# Nanobody substitutions against a YdhG-like domain

The target was a bacterial YdhG-like domain-containing protein, possibly a single domain of it. The site comprised a helical surface and adjoining loops.

Target sequence: MAENKNQPTSVSVLDYINAVEHQKRKSDALKLYAIFNSIMPEPAVLWGDSLIGYGSYHYKYDSGREGDFFLTGFAPRKQNLSVYIIPGFEQLSDLLNKLGKYKTGVSCLYINKLEDINLNILEKLIIESVNYMRENYENKV

Starting nanobody: EVQLVESGGGLVQAGESLRLSCAASGSIETFDIMGWYRQPPGKQREGVAAILTDGETFYAESVKGRFAISKANAKNTVYLQMNSLRPEDTAVYYCKVQHRSRLYWGQGTQVTVSS

This is the structural model for those sequences.
């Protein structure tokens, strides 16, 4: 079984964020840290080199591959902020229409700066995503 | 291990103020983020306010402008000043801190706001 290459570490999330050189990106990441801390009962944990994740769940694919990953989280990137919405966006279109300026991948929301989006809507997106994950996967603490 | 003890809860009338205290058994300068959660009757816990090591603060929208989080490093204590209290603020209030990869919670203190 191949596990996810990003695994939880003991590295301080706050130290990681404070080391971000881009001042606007750092300021936005601190705000996301507080927002996720407010939403998530689990601690912030640095996964791999750059992913700030909360909680965990176990996945098992039809192929038999299985592993653990975080329920939700974010990463300050060189060009933007990534927010992980693991279930994807199929059932979230109403909220996305109200969110503001962003781009999406399969399971990531890409945001250039937090002032481009409605933070109340972002919180609802994260909550809906996490509720889906808790209902559909066996979670680990 | 970190121990947290909340105090300052009680019964008050709508519009009044309370100040909660959370005393830590260790230095709060080592905590990454400190905050307050609340659990209203029959509902899930929800975040109220947070403060970072450097003093930056964040608030839930429902309490912005009414509540203020602060800390006194020398007293190893985190505070929540709650002004203009409303019946919907009725909850058990919990102090929460993160040190490294571990969360620590206080026992909770009851706040009841009567109309």
């Amino acid at each position: 079984m191949a596990e996810n290459k990003n695994q939880p570490t003991s590295v301080s999330v706050l130290d990681y964020i404070n080391a971000v050189e881009h001042q606007k990106r750092k300021s936005d990441a601190l705000k996301l840290y507080a927002i996720f801390n407010s939403i998530m009962p689990e601690p912030a944990v640095l996964w791999g080199d750059s992913l700030i994740g909360y909680g965990s769940y176990h996945y098992k694919y039809d192929s038999g591959r299985e592993g653990d990953f975080f329920l939700t989280g974010f990463a300050p990137r060189k060009q933007n902020l990534s927010v992980y919405i693991i279930p994807g966006f199929e059932q979230l279109s109403d909220l996305l229409n109200k969110l503001g300026k962003y781009k999406t991948g399969v399971s990531c929301l890409y945001i250039n700066k937090l002032e481009d989006i409605n933070l109340n809507i972002l919180e609802k997106l994260i909550i809906e995503s996490v509720n889906y994950m808790r209902e559909n996967y066996e979670n680990k603490v | 291990e970190v121990q947290l003890v909340e105090s300052g809860g009680g019964l008050v009338q709508a519009g009044e103020s309370l100040r909660l205290s959370c005393a830590a058994s260790g230095s709060i300068e080592t905590f990454d983020i400190m905050g307050w959660y609340r659990q209203p009757p029959g509902k899930q816990r929800e975040g109220v306010a947070a403060i970072l090591t450097d003093g930056e603060t964040f608030y839930a929208e429902s309490v912005k402008g009414r509540f203020a989080i602060s800390k006194a490093n020398a007293k190893n204590t985190v505070y929540l000043q709650m002004n203009s209290l409303r019946p919907e603020d009725t909850a058990v209030y919990y102090c929460k801190v993160q040190h490294r990869s571990r969360l620590y919670w206080g026992q909770g203190t009851q706040v009841t706001v009567s109309s």

All structures and binding effects described here were computed, not measured. Numbering is sequential along each chain rather than by an antibody scheme.

Initially, the binder's CDR1 and CDR2 lay against target Leu14 and the helix spanning Leu30 to Ser38, while CDR3 reached the following loop. Each mutant was made from the best design so far, the incumbent.

## Mutant 1

The complex bearing Ile33Phe/Leu52Trp/Lys96Asn was predicted to be much looser than the starting one. Binder Ile33 (CDR1) had packed against target Tyr33, Ala34 and Asn37, and binder Leu52 (CDR2) against target Leu30 and Tyr33. Binder Lys96 (CDR3) had hydrogen-bonded to the target's Asn37 backbone. No reliable pose emerged, so crowding by the new rings remained only a possibility.

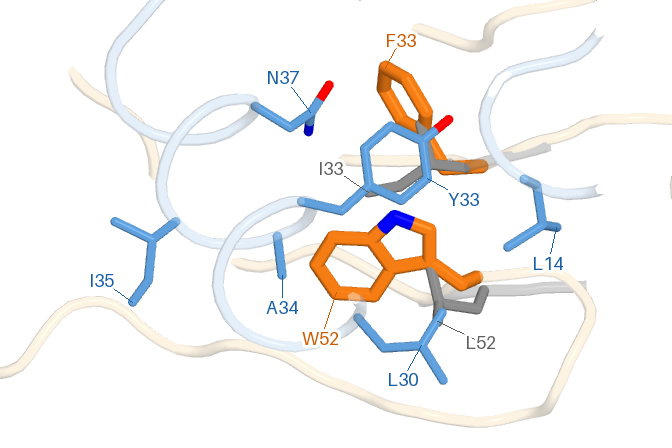
Leu52Trp and Ile33Phe are overlaid on the earlier pose, old side chains gray and new orange, with target Leu30, Tyr33, Ala34 and Asn37 in blue. Here and below, any dashes link polar atoms that lie close in one sampled model; the text goes by what most predictions agree on, which may be fewer bonds.

## Mutant 2

Swapped into the incumbent, Phe58Leu/Ser101Asp/Leu103Arg severely impaired predicted binding. Binder Phe58 (CDR2) had covered target Leu30, Lys31 and Ala34. In CDR3, Ser101 had grazed the target's loops, and Leu103 had rested on target Glu42 and Pro43. The mutant could not be placed confidently; ring loss or the new charges may have disturbed packing.

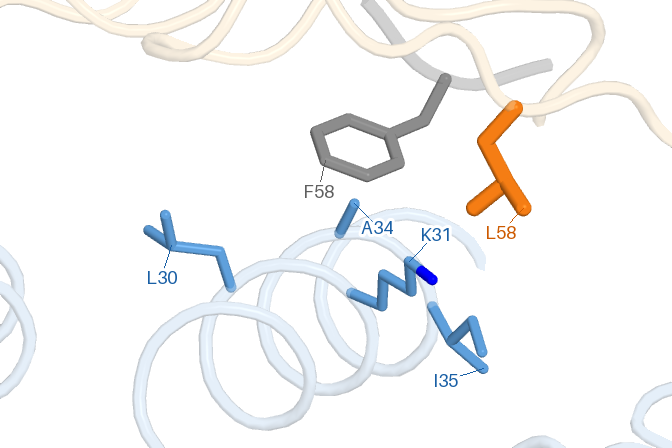
Phe58Leu is shown with target Leu30, Lys31, Ala34 and Ile35.

## Mutant 3

After Asp32Asn/Ile33Arg/Phe58Tyr, modelled affinity was far lower. Binder Asp32 (CDR1) had lain against target Leu14, but the new contacts were undetermined. The set removed a negative charge from CDR1 and added a positive one, perhaps poorly suited to the nonpolar surface around target Ala34.

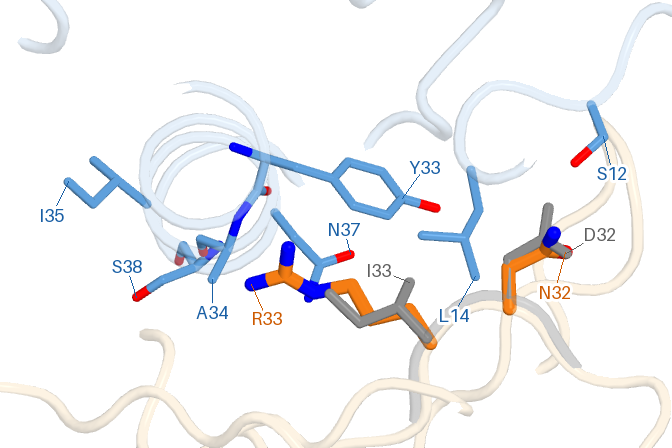
Ile33Arg and Asp32Asn are overlaid on the earlier pose beside target Leu14, Tyr33, Ala34 and Asn37.

## Mutant 4

Ala50Tyr/Thr53Met/Ser101Phe greatly underperformed the incumbent in predicted binding. In CDR2, Ala50 had made no steady contact and Thr53 had only brushed target Leu14. All three substitutions enlarged small, scarcely engaged side chains. Space may have been lacking, although no dependable pose showed this.

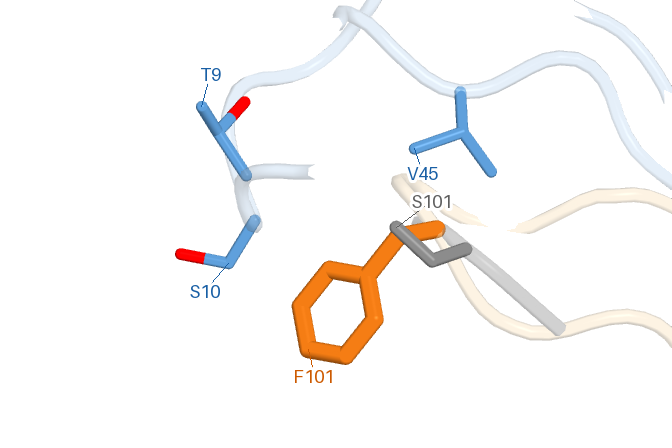
Ser101Phe is shown with target Thr9, Ser10 and Val45.

## Mutant 5

With Leu52Pro/Thr53Tyr/Lys96Arg, the complex was expected to be much looser than the incumbent's. Its geometry was uncertain. Proline restricts the backbone and may have distorted CDR2 near target Leu30 and Tyr33, while arginine, though still positive, need not reproduce lysine's hydrogen bond to target Asn37.

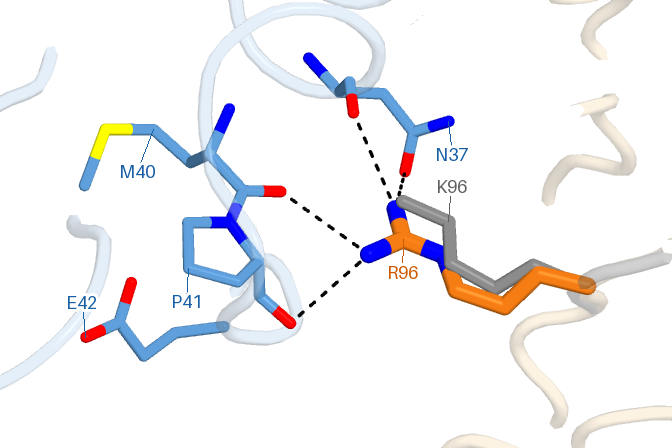
Lys96Arg is shown with target Asn37, Met40, Pro41 and Glu42.

## Mutant 6

Introducing Leu52Glu/Leu103His sharply weakened computed binding. Both leucines had supplied packing, one on the target helix and the other on the following loop. No credible pose remained. Burying glutamate against target Leu30 and Tyr33 would plausibly be costly, but its effect was not isolated.

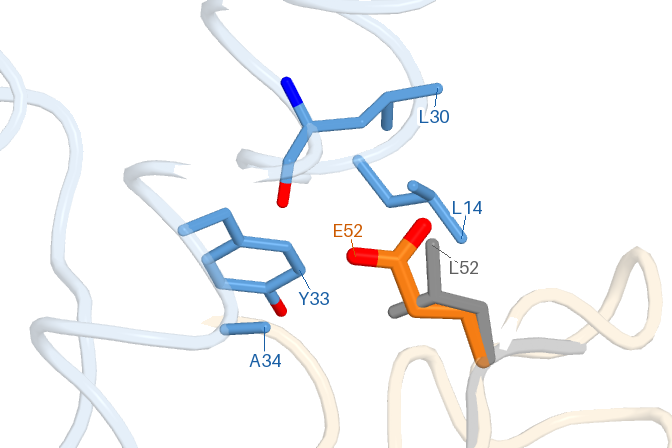
Leu52Glu is overlaid on the earlier pose beside target Leu14, Leu30, Tyr33 and Ala34.

## Mutant 7

After Ile33Thr/Leu52Tyr/Leu103Met, predicted affinity was much lower. Hydroxyl-bearing residues replaced the aliphatic side chains facing target Tyr33, and flexible methionine replaced the leucine on target Pro43. Without a trustworthy pose, contacts could not explain the loss.

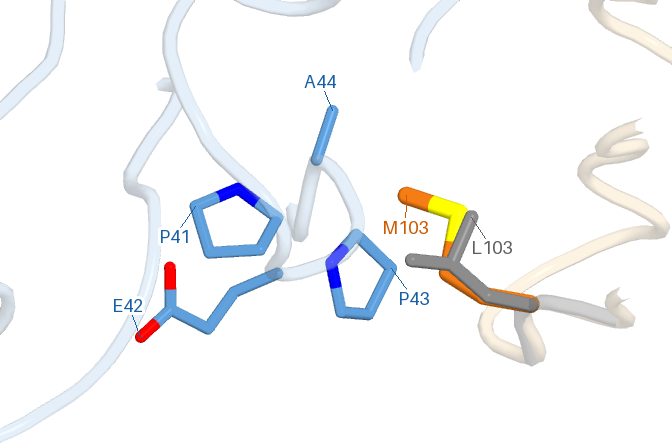
Leu103Met is overlaid on the earlier pose beside target Pro41, Glu42, Pro43 and Ala44.

## Mutant 8

Ile33Thr/Lys96His/Ser101Leu underperformed the incumbent in modelled binding. The binder adopted a different pose. Its Thr33 kept target Ala34 but exchanged target Tyr33 and Asn37 for Lys31, and its His96 made no steady contact. Binder Leu101 met target Gln23, Lys26 and Ser27, which apparently did not compensate for losses including lysine's hydrogen bond.

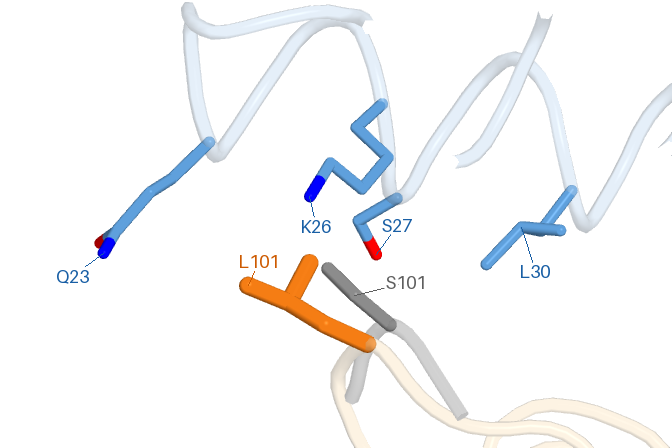
Ser101Leu is shown with target Gln23, Lys26 and Ser27, the old binder overlaid on the new pose.

## Mutant 9

The complex bearing Leu52Ile/Phe58Met was predicted to be looser than the incumbent's. Binder Ile52 retained target Leu30 but lost target Tyr33, while binder Met58 retained target Ala34 but lost target Leu30 and Lys31. Both remained hydrophobic, suggesting that shape and coverage of the helix also mattered.

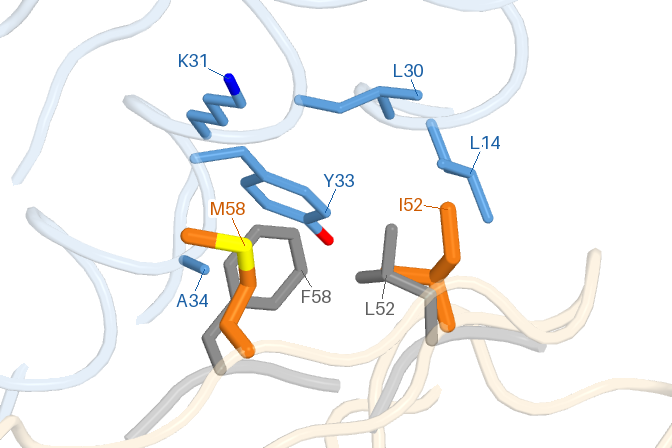
Phe58Met and Leu52Ile are shown with target Leu30, Lys31, Tyr33 and Ala34.

## Mutant 10

Placed in the incumbent, Asp32Phe/Ser101His strongly impaired predicted binding. Rings replaced small polar side chains beside target Leu14 and Ser10, respectively. They may have been too bulky, but the binder's placement was unresolved.

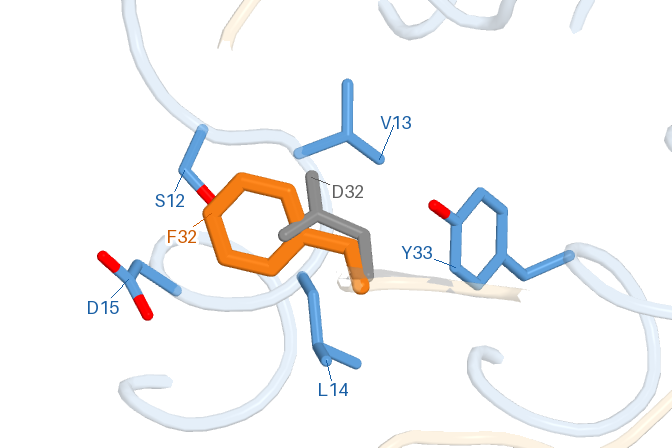
Asp32Phe is overlaid on the earlier pose beside target Ser12, Leu14, Asp15 and Tyr33.

## Mutant 11

After Leu52Phe/Phe58Ile/Leu103Ile, computed affinity was far lower. The set moved an aromatic ring from binder position 58 to 52, both facing target Leu30, and changed the branching beside target Pro43. No reliable pose resulted, so preserving nonpolar character appeared insufficient.

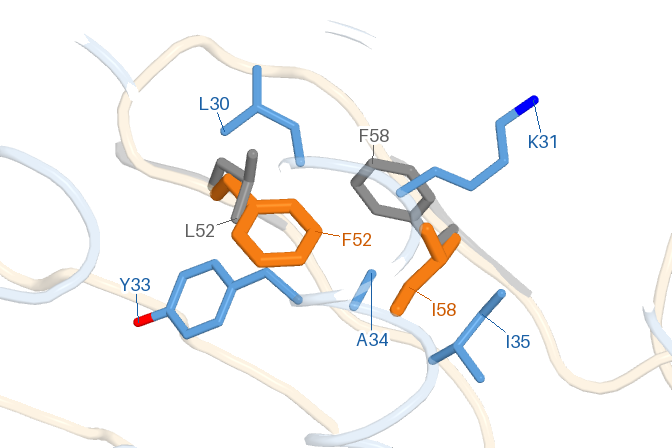
Phe58Ile and Leu52Phe are overlaid on the earlier pose beside target Leu30, Lys31, Tyr33 and Ala34.

## Mutant 12

Asp32Tyr/Lys96Ile/Ser101Ala fell far short of the incumbent in predicted binding. Tyrosine added bulk near target Leu14, and isoleucine lacked the amine that had bonded to the target's Asn37 backbone. Either might have contributed, although the new contacts could not be established. The starting design remained the incumbent.

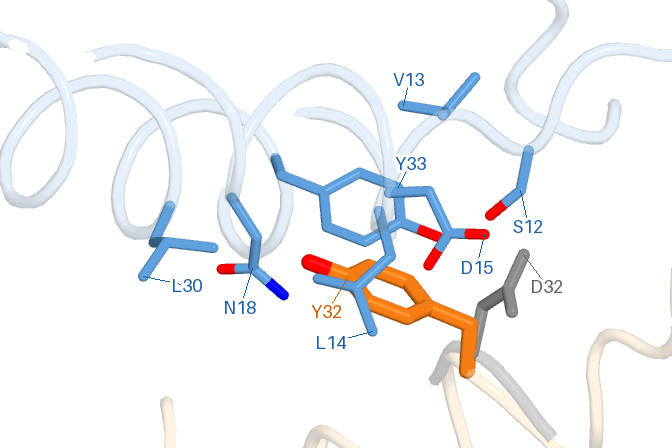
Asp32Tyr is overlaid on the earlier pose beside target Leu14, Asp15, Asn18 and Tyr33.

## Mutant 13

With Leu52Val/Ser101Thr/Leu103Val, the complex was predicted to be tighter than the incumbent's. Binder Val52 kept target Tyr33 and exchanged target Leu30 for Leu14. Binder Thr101 packed against target Ser10, which serine had only grazed, and binder Val103 kept target Pro43 while releasing Glu42. Binder Lys96 and framework Trp105 both gained packing on target Pro41.

The compact, beta-branched side chains may have let the surfaces settle together, although none could be credited alone. This mutant became the incumbent.

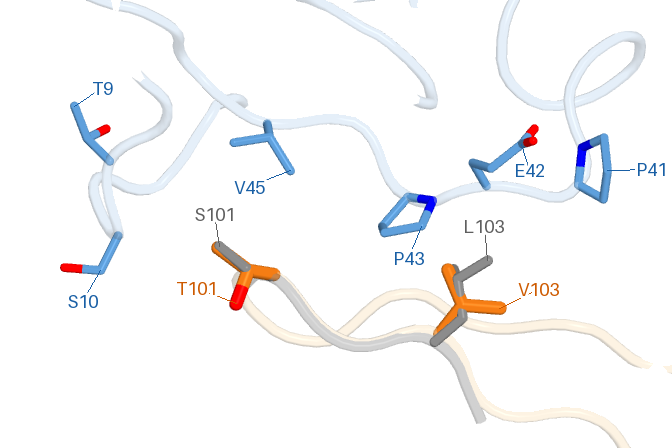
Leu103Val and Ser101Thr are shown with target Ser10, Pro41, Glu42 and Pro43.

## Mutant 14

Swapped into the new incumbent, Ile33Tyr/Phe58Trp boosted predicted binding. Binder Tyr33 still packed against target Tyr33 and Asn37, lost target Ala34, and added hydrogen bonds to the target's Asn37 backbone and Ser38. Binder Phe58 had by now shifted onto target Ala34, Ile35 and Ser38. Tryptophan preserved those contacts and added packing and a hydrogen bond with target Glu123.

Binder Val52 gained target Ala34. Binder Lys96 lost its packing on target Pro41 and a hydrogen bond to target Asn37, though it still bonded to that residue's backbone. Rings with polar groups plausibly suited this surface by combining packing with hydrogen bonding. Both substitutions were carried forward.

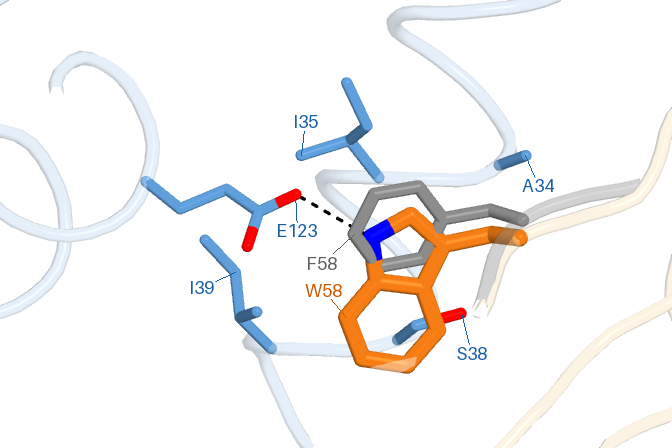
Phe58Trp is shown with target Ala34, Ile35, Ser38 and Glu123.

## Mutant 15

After Arg100His/Val103Met, modelled affinity was much lower than the incumbent's. In CDR3, Arg100 had brushed target Ser12, Asp15 and Ala44; histidine no longer reached the aspartate. Binder Met103 retained target Pro43, but binder Trp105 lost target Pro41. Weaker charge attraction or disturbed loop packing may have contributed, although these modest changes did not fully explain the drop. Neither substitution was kept.

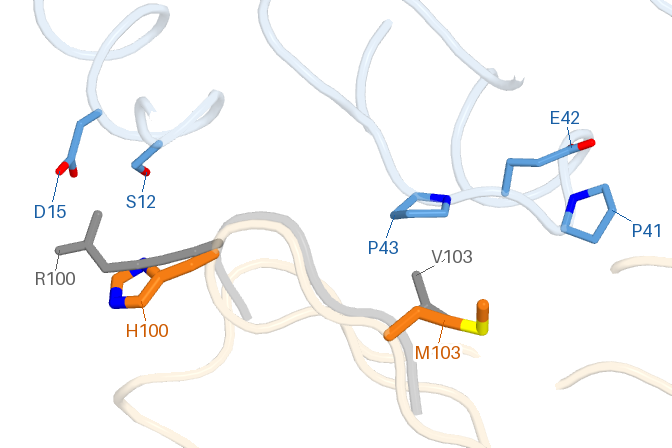
Val103Met and Arg100His are shown with target Ser12, Asp15, Pro41 and Pro43.

## Mutant 16

Asp32Thr/Val52Leu/Thr53Pro greatly underperformed the incumbent in predicted binding. Binder Thr32 kept target Leu14 and added hydrogen bonds to target Tyr33. Binder Leu52 traded target Leu14 for Leu30, and binder Pro53 packed against target Leu14. Elsewhere, binder Glu56 lost target Lys31, and binder Trp58 lost target Ala34. With gains offsetting losses, contacts did not explain the result, although proline may have strained CDR2. The set was not kept.

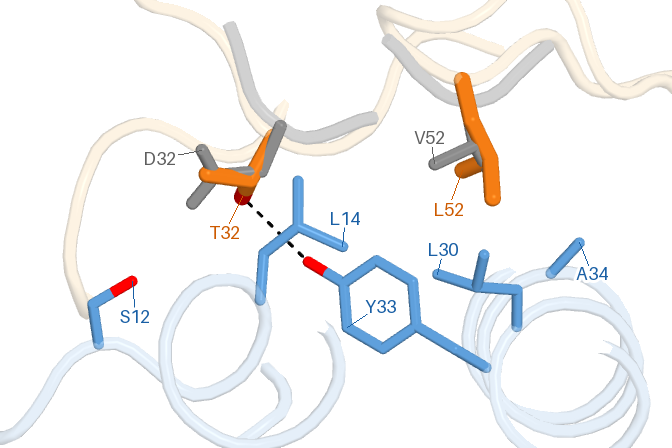
Val52Leu and Asp32Thr are shown with target Leu14, Leu30, Tyr33 and Ala34.

## Final design and target preferences

The best design was mutant 14, carrying Ile33Tyr/Leu52Val/Phe58Trp/Ser101Thr/Leu103Val. It had a confidently modelled interface and was predicted to bind far better than the start.

Final sequence: EVQLVESGGGLVQAGESLRLSCAASGSIETFDYMGWYRQPPGKQREGVAAIVTDGETWYAESVKGRFAISKANAKNTVYLQMNSLRPEDTAVYYCKVQHRTRVYWGQGTQVTVSS

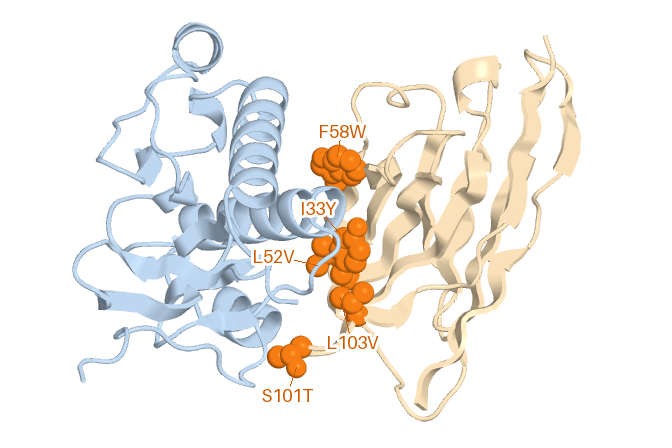
The final complex shows the target in pale blue and the binder in pale orange, with side chains changed from the start as orange spheres.

The predictions favored hydrogen-bonding aromatics at binder positions 33 and 58: tyrosine against target Asn37 and Ser38, and tryptophan spanning target Ala34 and Glu123. They favored compact side chains elsewhere, with binder Val52 against target Leu14, Tyr33 and Ala34, and binder Thr101 and Val103 on target Ser10 and Pro43, respectively. These preferences emerged in combination, never singly.

The favored interface also retained hydrogen bonds from binder Tyr37 and Lys96 to the target backbone around Asn37 and Met40, from binder Gln98 to the target's Ala44 backbone, and from binder Glu61 to target Asn120. Binder Asp32, Glu56 and Trp105 packed against target Leu14, Lys31 and Pro41, respectively.

The predictions disfavored sets that replaced binder Lys96, removed the ring at 58, placed aromatics at 32 or 52, put charge or proline at 52, altered Thr53, or introduced long or bulky side chains at 101 or 103.